# Substitutions in a minibinder against a DUF695 domain-containing protein

The target was a DUF695 domain-containing protein from Gammaproteobacteria.

Target sequence: MDIEAADTASWNIAESKVNGQPSIIRYRPDLHFLLGDKNYPKNLTIFWDYEYSDSSGMPSNTLSEEMRQFEDAIVPILDIDRLAIFVFAYTVNGTREWHFYTNDINAVGERINSALSSLPKFPIEMQVETDADWTKLREVYELCS

Starting binder sequence: MSISSPLSKEEVEEVREQYLEFRERRKRRRRLFGRGEVVRSPEIIFFGRLNGRFFLAIFENEE

Folding the sequences together gives this model.
């Protein structure tokens, strides 16, 4: 089954509460066939920690636009040849996380460096963990689908 | 710590400090759903940042 490009895929939005605070998950609902795919055993998480002044823990409109600039810069580049599959974004309590599954972390790093080289320095941090069973996306589906 | 590129001693220490601060921020932050917080792996691959560029760094998972 072919993997649909991130920019043409369907995305669902789910909202819930975590310790009384709103949380938002934006996720691809059409990837059940990929759960545990051996070609994508690594979860890449990109974190953006931000300050907020209200009780919602959500980014301001201005910060949201900056995050969209970041996302628009990296997601299409990482999606070329399905190098990294963008699966969900999660926002709660002053943090936004972008989650991808991939195999080639060196190529991912190189593409991100290229995509961001002419843009403002975004306050992101990135980690990769082995997640061969795709447990993070399974958890999203269990709670939202 | 393993680094994907040759770095000076000062650069290695800067990346280590980034990792330790990152780890502390993640401990303070909630995981998705509040359960199964860590996919346990003996190593954490962190992208260190020097001069605006990301480099792979491998740290032992001691949590």
């Amino acid at each position: 089954m072919d993997i649909e490009a991130a920019d043409t895929a369907s995305w669902n939005i789910a909202e819930s509460k975590v310790n009384g605070q709103p949380s938002i998950i934006r996720y691809r609902p059409d990837l059940h066939f990929l759960l545990g795919d051996k070609n994508y055993p690594k979860n890449l998480t990109i974190f953006w920690d931000y300050e907020y002044s209200d009780s919602s823990g959500m980014p301001s409109n201005t910060l949201s636009e900056e995050m969209r600039q970041f996302e628009d810069a990296i997601v299409p580049i990482l999606d070329i040849d399905r190098l990294a599959i963008f699966v969900f974004a999660y926002t709660v309590n002053g943090t936004r996380e972008w989650h991808f599954y991939t195999n080639d972390i060196n190529a991912v790093g190189e593409r991100i460096n290229s995509a961001l080289s002419s843009l403002p320095k975004f306050p992101i941090e990135m980690q990769v963990e082995t997640d061969a069973d795709w447990t993070k996306l399974r958890e999203v589906y269990e709670l939202c689908s | 710590m393993s680094i994907s590129s040759p770095l000076s001693k000062e650069e290695v220490e800067e990346v280590r400090e980034q990792y330790l601060e990152f780890r502390e921020r993640r401990k303070r932050r909630r995981r998705l759903f509040g359960r199964g917080e860590v996919v346990r792996s003996p190593e954490i691959i962190f992208f260190g940042r020097l001069n605006g560029r990301f480099f792979l760094a491998i740290f032992e998972n001691e949590e």

All structures and binding effects described here were inferred by computation, not observed in experiments.

(1) L32Y replaced Leu32 in the binder's helix, which lay against target Ile25, Phe88 and Tyr90. The substitution was predicted to leave the binder's hold on the target about as it was in the starting design, and it was not kept. Tyr32 only grazed target Tyr90, which suggested that the leucine's hydrophobic packing was not essential in this pose.

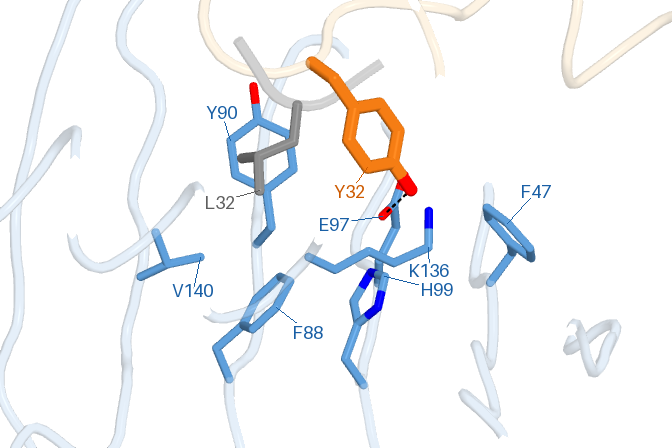
L32Y, with the old side chain in gray, the new one in orange and target residues, including Phe88, Tyr90 and Val140, in blue. Dashes in these pictures mark polar contacts in a single prediction; the discussion ignores those that don't recur across predictions.

(2) F46M changed Phe46 in the binder's first strand, which made only light contact with target Met126 and Gln127. On this prediction, the substitution would make binding weaker, so the starting design was retained. Met46 brushed the same two residues, and the contacts did not explain the loss. The aromatic ring may have supported the binder's own fold better than a flexible methionine could.

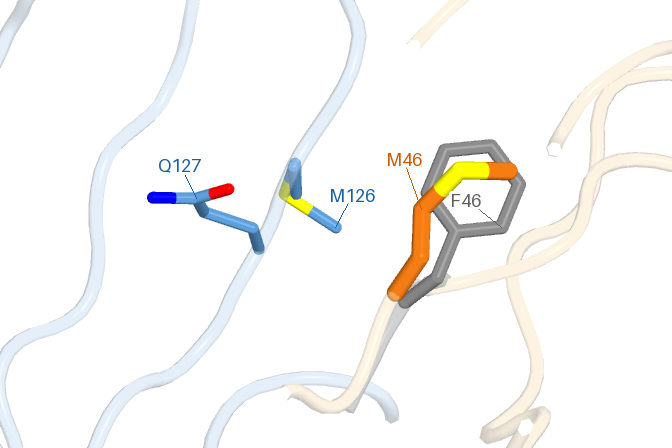
F46M beside target Met126 and Gln127.

(3) L56G removed the side chain of Leu56, in the binder's second strand, which rested on target Ile105 and Asn106. The prediction made it a winner for binding by a large margin, and the mutant became the best design so far. Gly56 had no stable target contact, while binder Phe47 gained packing against target Ile105 and binder Phe54 lost contact with target Ile112. Removing the leucine may have let this target helix settle closer to the binder's first strand.

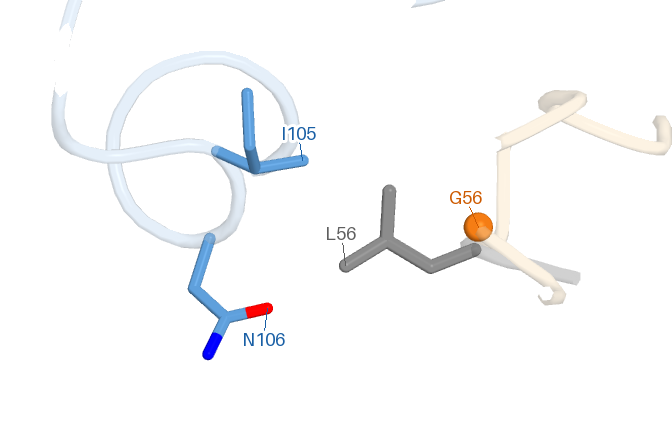
L56G beside target Ile105 and Asn106.

(4) F46L, made in the L56G background, put leucine in place of binder Phe46, which still skimmed target Met126 and Gln127. The binder bearing it was predicted to engage the target far less tightly than the best design so far, and it was dropped. Leu46 kept the same marginal contacts. Elsewhere, binder Arg29 stopped packing against target Asp49, and binder Arg31 was no longer near target Lys136. Hydrophobic character alone was apparently insufficient at position 46.

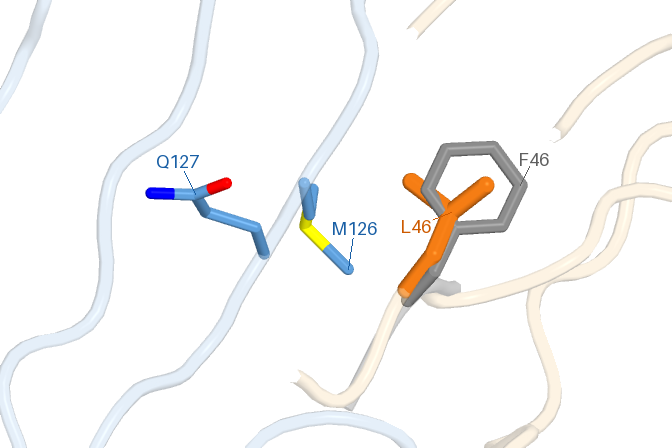
F46L with target Met126 and Gln127.

(5) L50V shortened Leu50, a residue in the binder's first strand with no persistent target contact. The variant was expected to bind about as strongly as the best design so far and was not carried forward. Val50 likewise stayed clear of the target, which probably explained the tolerance. Binder Arg29 and Arg31 changed as they had with F46L, so those changes were unlikely to account for that earlier loss.

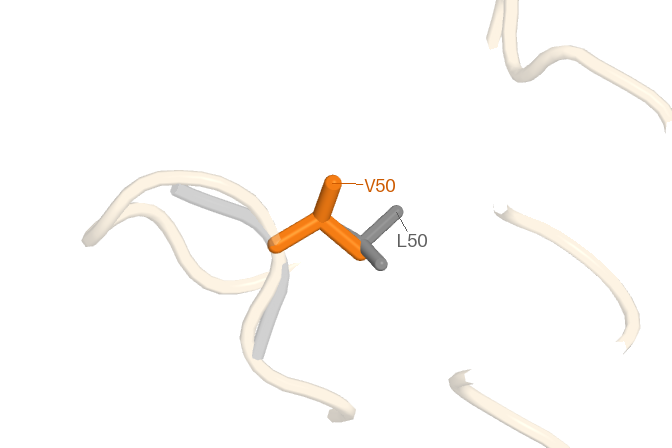
L50V, with no target residue close enough to be drawn.

(6) R31S replaced Arg31 of the binder's helix, whose positive charge sat near that of target Lys136. The substitution left the modelled hold on the target essentially unchanged and was not adopted. Ser31 made no lasting target contact, and binder Arg35 gained a salt bridge to target Glu139. Both changes looked electrostatically favorable, but surface charges are often screened by water and may have counted for little here.

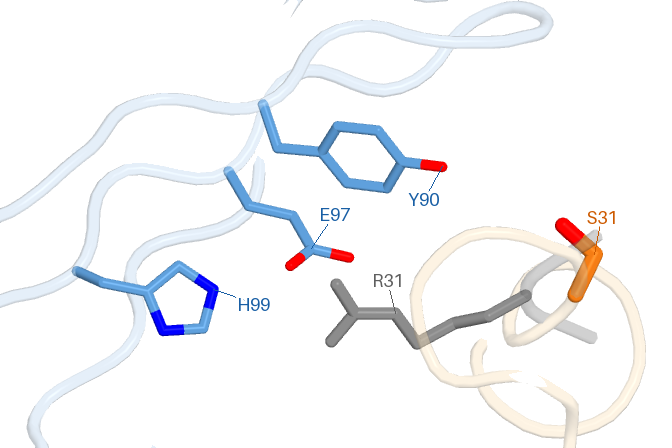
R31S with target Tyr90, Glu97 and His99.

(7) I44Q introduced a polar amide at Ile44, which packed against target Gln127 from the binder's first strand. By the prediction, this would make binding much weaker than in the best design so far, and the mutant was discarded. Gln44 made only glancing contact with target Gln127 and Val128, and binder Arg31 was no longer close to target Lys136. The likely cost was the loss of a β-branched hydrophobic residue, which both favors a strand conformation and offers a compact packing surface.

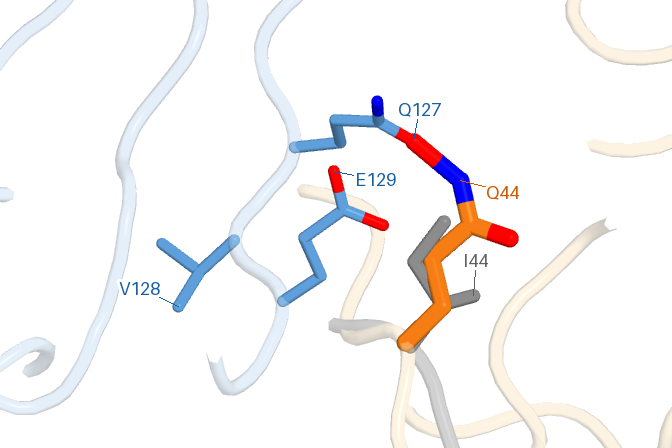
I44Q beside target Gln127, Val128 and Glu129.

(8) F46V placed a small, β-branched side chain at binder Phe46, on the fringe of target Met126 and Gln127. It was a heavy loser for predicted binding against the best design so far and was rejected. The binder could not be placed reliably on the target, so no new contacts could be assigned. Since methionine, leucine and valine all fell short, the phenylalanine ring probably had a structural role, perhaps holding the strand in shape for binding.

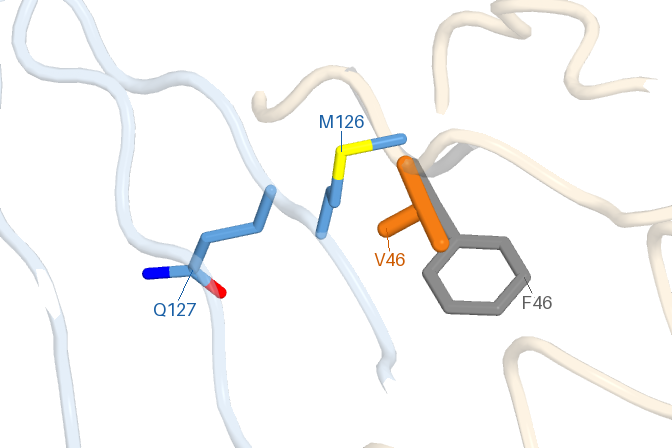
F46V with target Met126 and Gln127.

(9) F47Y added a hydroxyl to Phe47 of the binder's first strand, which lay against target Ile105, Gly109 and Met126 and shared a backbone hydrogen bond with Met126. The mutant was computed to engage the target about as tightly as the best design so far, and Phe47 was retained. Tyr47 preserved the backbone bond, packed against target Met126 and Val128, and hydrogen-bonded to the backbone of target Ile105. Binder Ile45 also gained packing with target Val128. These gains may have only offset the packing lost at target Ile105 and Gly109.

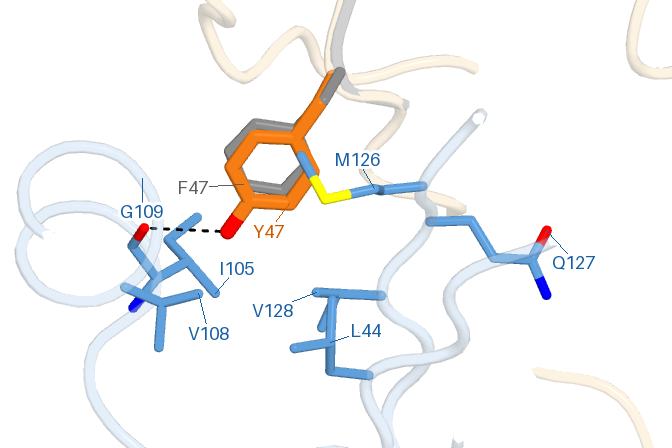
F47Y among target residues including Ile105, Gly109, Met126 and Val128.

(10) F47L exchanged the ring of binder Phe47, which spanned target Ile105, Gly109 and Met126, for a smaller aliphatic group. The variant was predicted to bind less strongly than the best design so far and was set aside. Leu47 kept the backbone bond and packing with target Met126 but no longer reached the target helix. Binder Ile45 lost its contact with target Ile105, although binder Ile3 gained one with target Asn106. Together with the tolerated tyrosine, this suggested that the site needed an aromatic ring to fill it.

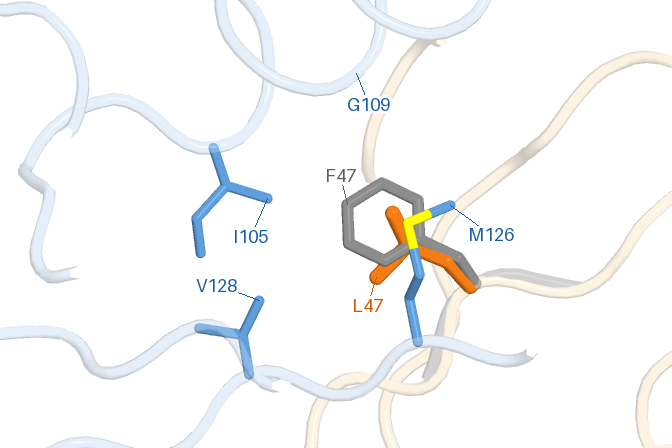
F47L with target Ile105, Gly109, Met126 and Val128.

(11) R35H altered Arg35, a binder loop residue that had no consistent target partner in the best design so far. The predicted hold on the target stayed much as it was, and the substitution was not kept. His35 lightly touched target Val18. Binder Phe33 lost its packing with target Glu139 and Leu143, while binder Arg31 left the vicinity of target Lys136. Lost packing and relieved repulsion may have balanced, or both may have been minor.

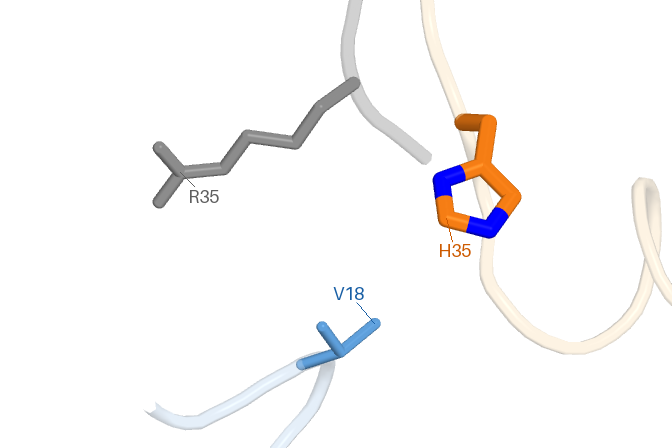
R35H near target Val18, with the old binder superimposed on the new pose.

(12) N61V changed Asn61, in a loop near the binder's C terminus, which just reached target Glu129. On this prediction, binding would be weaker than in the best design so far, so Asn61 stayed. Val61 had no stable target contact. Packing was lost between binder Arg29 and target Asp49 and between binder Phe33 and target Leu143, and binder Arg31 again moved from target Lys136. These distant changes gave no clear explanation, though valine may have suited the loop less well than a small polar residue.

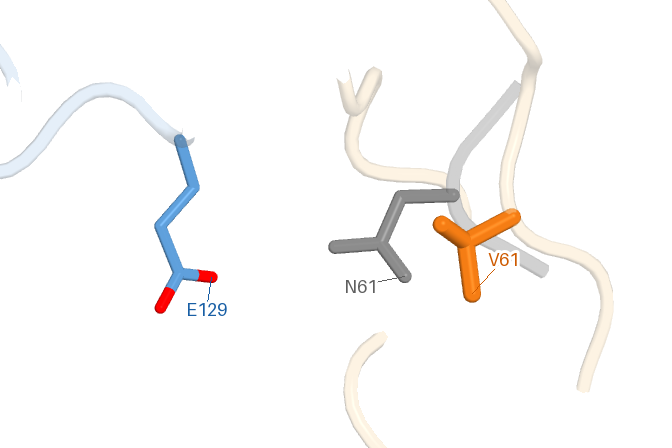
N61V beside target Glu129.

(13) V39Q replaced binder loop residue Val39, which grazed target Glu129 and Thr130. The substitution was judged neutral for predicted binding and was not carried forward. Gln39 found no regular partner on the target, and binder Arg29 ceased to pack against target Asp49. The valine's peripheral contacts had apparently contributed little.

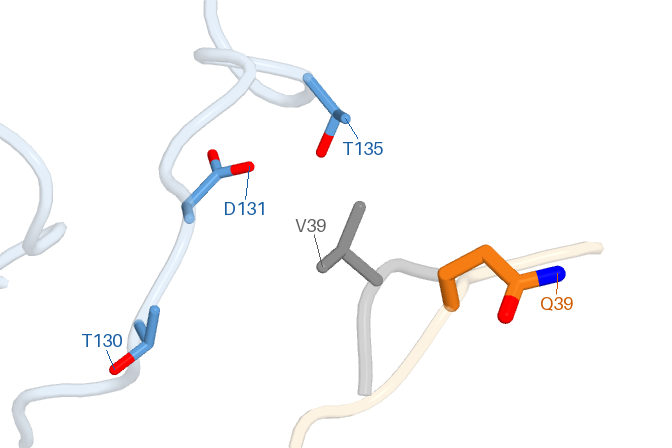
V39Q with target Thr130, Asp131 and Thr135.

(14) I44V trimmed one carbon from binder Ile44, the first-strand residue resting on target Gln127. The binder bearing it was predicted to engage the target more tightly than L56G alone, and I44V/L56G became the best design so far. Val44 still packed against target Gln127, and the main differences lay along the binder's helix. There, Phe33 gained packing with target Val18 and Asn19, and Arg29 traded its salt bridge and packing with target Asp49 for a hydrogen bond to the backbone of target Val92. Binder Arg31 also moved away from target Lys136. Unlike glutamine, valine preserved hydrophobicity and β-branching, and its smaller size may have allowed the helix to reseat.

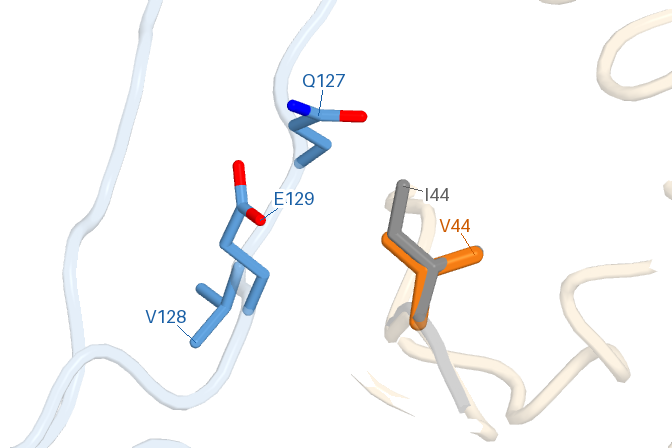
I44V beside target Gln127, Val128 and Glu129.

(15) S41R, made in the I44V/L56G background, put a long, positively charged side chain at binder loop residue Ser41, which skimmed target Glu129 and Thr130. The variant was expected to bind far less strongly than the best design so far and was discarded. Arg41 hydrogen-bonded to the backbone of target Thr130 without forming a salt bridge to Glu129, and the binder shifted on the target. Binder Arg29 left target Val92 for Asp49 and the Gly94 backbone, and binder Phe33 lost target Val18 and Asn19. Accommodating the bulky arginine probably displaced the binder from a more favorable position.

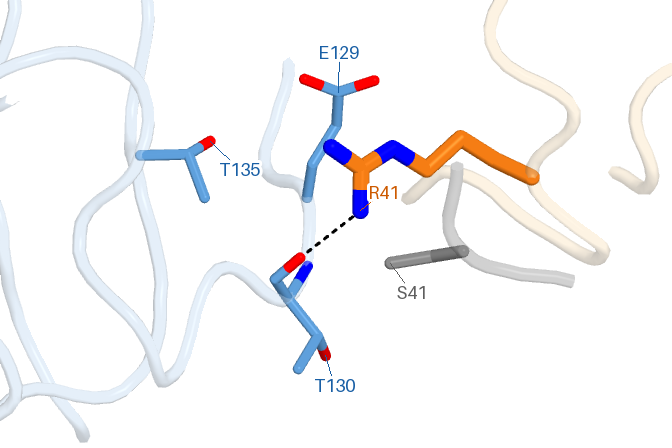
S41R with target Glu129, Thr130 and Thr135.

(16) L32I moved the side-chain branch of binder Leu32, which by this stage only brushed target Val18 and Asn19. The substitution left the predicted hold looser than that of the best design so far and was rejected. Ile32 packed against target Val18, but binder Phe33 moved from target Val18 and Asn19 to Tyr90 and Val140, and binder Arg29 lost its bond to target Val92. Tyrosine had been tolerated here in the starting design, so β-branching within the helix, or competition with Phe33, seemed a likelier cause than size.

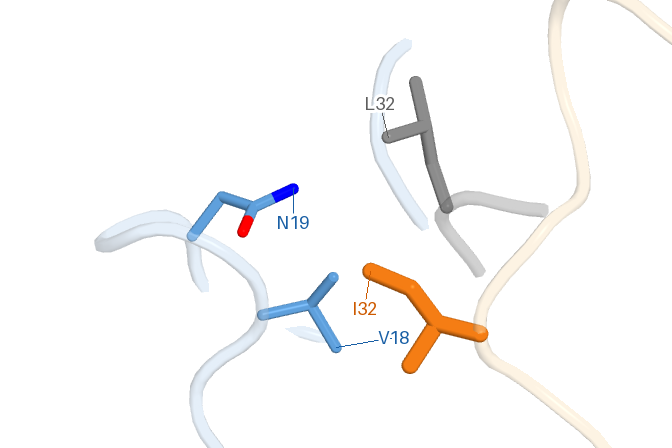
L32I near target Val18 and Asn19, with the old binder superimposed on the new pose.

(17) R49Q neutralized Arg49 in the binder's first strand, which lay against target Lys121 despite their like charges and hydrogen-bonded to the backbones of target Phe122 and Ile124. According to the prediction, this would weaken binding relative to the best design so far, and Arg49 was retained. Gln49 scarcely reached target Lys121 and made neither hydrogen bond. Binder Arg29 again switched from target Val92 to Asp49 and Gly94, and binder Phe33 lost target Val18 and Asn19. The arginine's reach and hydrogen bonding apparently outweighed any repulsion.

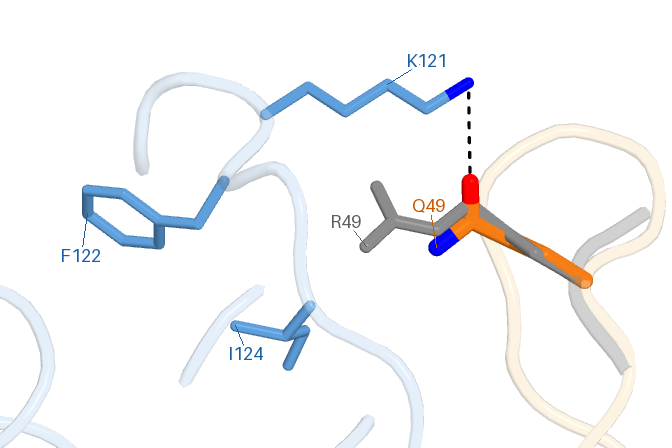
R49Q with target Lys121, Phe122 and Ile124.

The best design overall was I44V/L56G, which had a confidently modelled interface and was predicted to bind far better than the starting design.

Final binder sequence: MSISSPLSKEEVEEVREQYLEFRERRKRRRRLFGRGEVVRSPEVIFFGRLNGRFFGAIFENEE

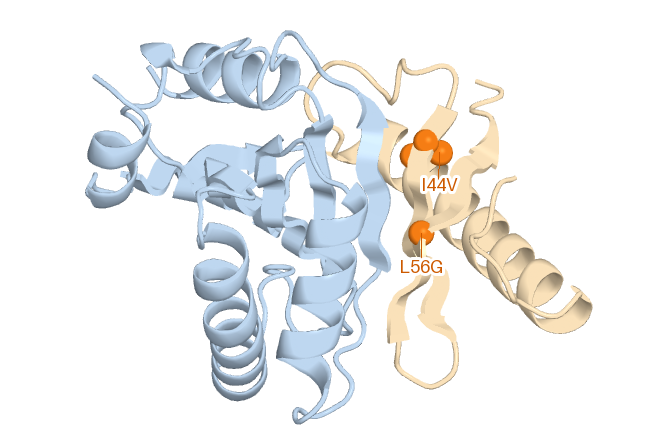
The whole final complex, with the target in pale blue, the binder in pale orange and the I44V/L56G substitutions marked by orange spheres.

The predictions favored a binder strand paired with the target backbone at Val128 and Met126, through binder Ile45 and Phe47. Along that strand, they favored a small, β-branched hydrophobic residue at position 44, phenylalanine at 46 despite its scant target contact, an aromatic ring at 47, and arginine at 49 to reach the target backbone. In the second strand, glycine was much preferred to leucine at position 56, facing target Ile105 and Asn106. Nearby, binder Arg53 and Phe54 met target Asn113, with the ring of Phe54 covering target Ile124 and Met126.

The binder's helix supplied the other main part of the modelled interface. Its Phe22 lay against target Phe47, Glu125 and Gln127, and its Arg25 and Arg26 formed salt bridges with target Asp49 and Glu125. Binder Arg29 hydrogen-bonded to target Val92, Asn93 and Thr95, and binder Phe33 nestled among target Val18, Asn19, Gln21, Val92 and Asn93. In the following loop, Arg35 rested on target Ile25 and Tyr90, and the Gly36 backbone bonded to target Glu139. The case for these helix and loop residues, as for Arg53 and Phe54, came from their modelled contacts alone.

The predictions disfavored non-aromatic replacements at binder positions 46 and 47, glutamine at 44 or 49, a bulky arginine at 41, and β-branched residues at 32 or 61.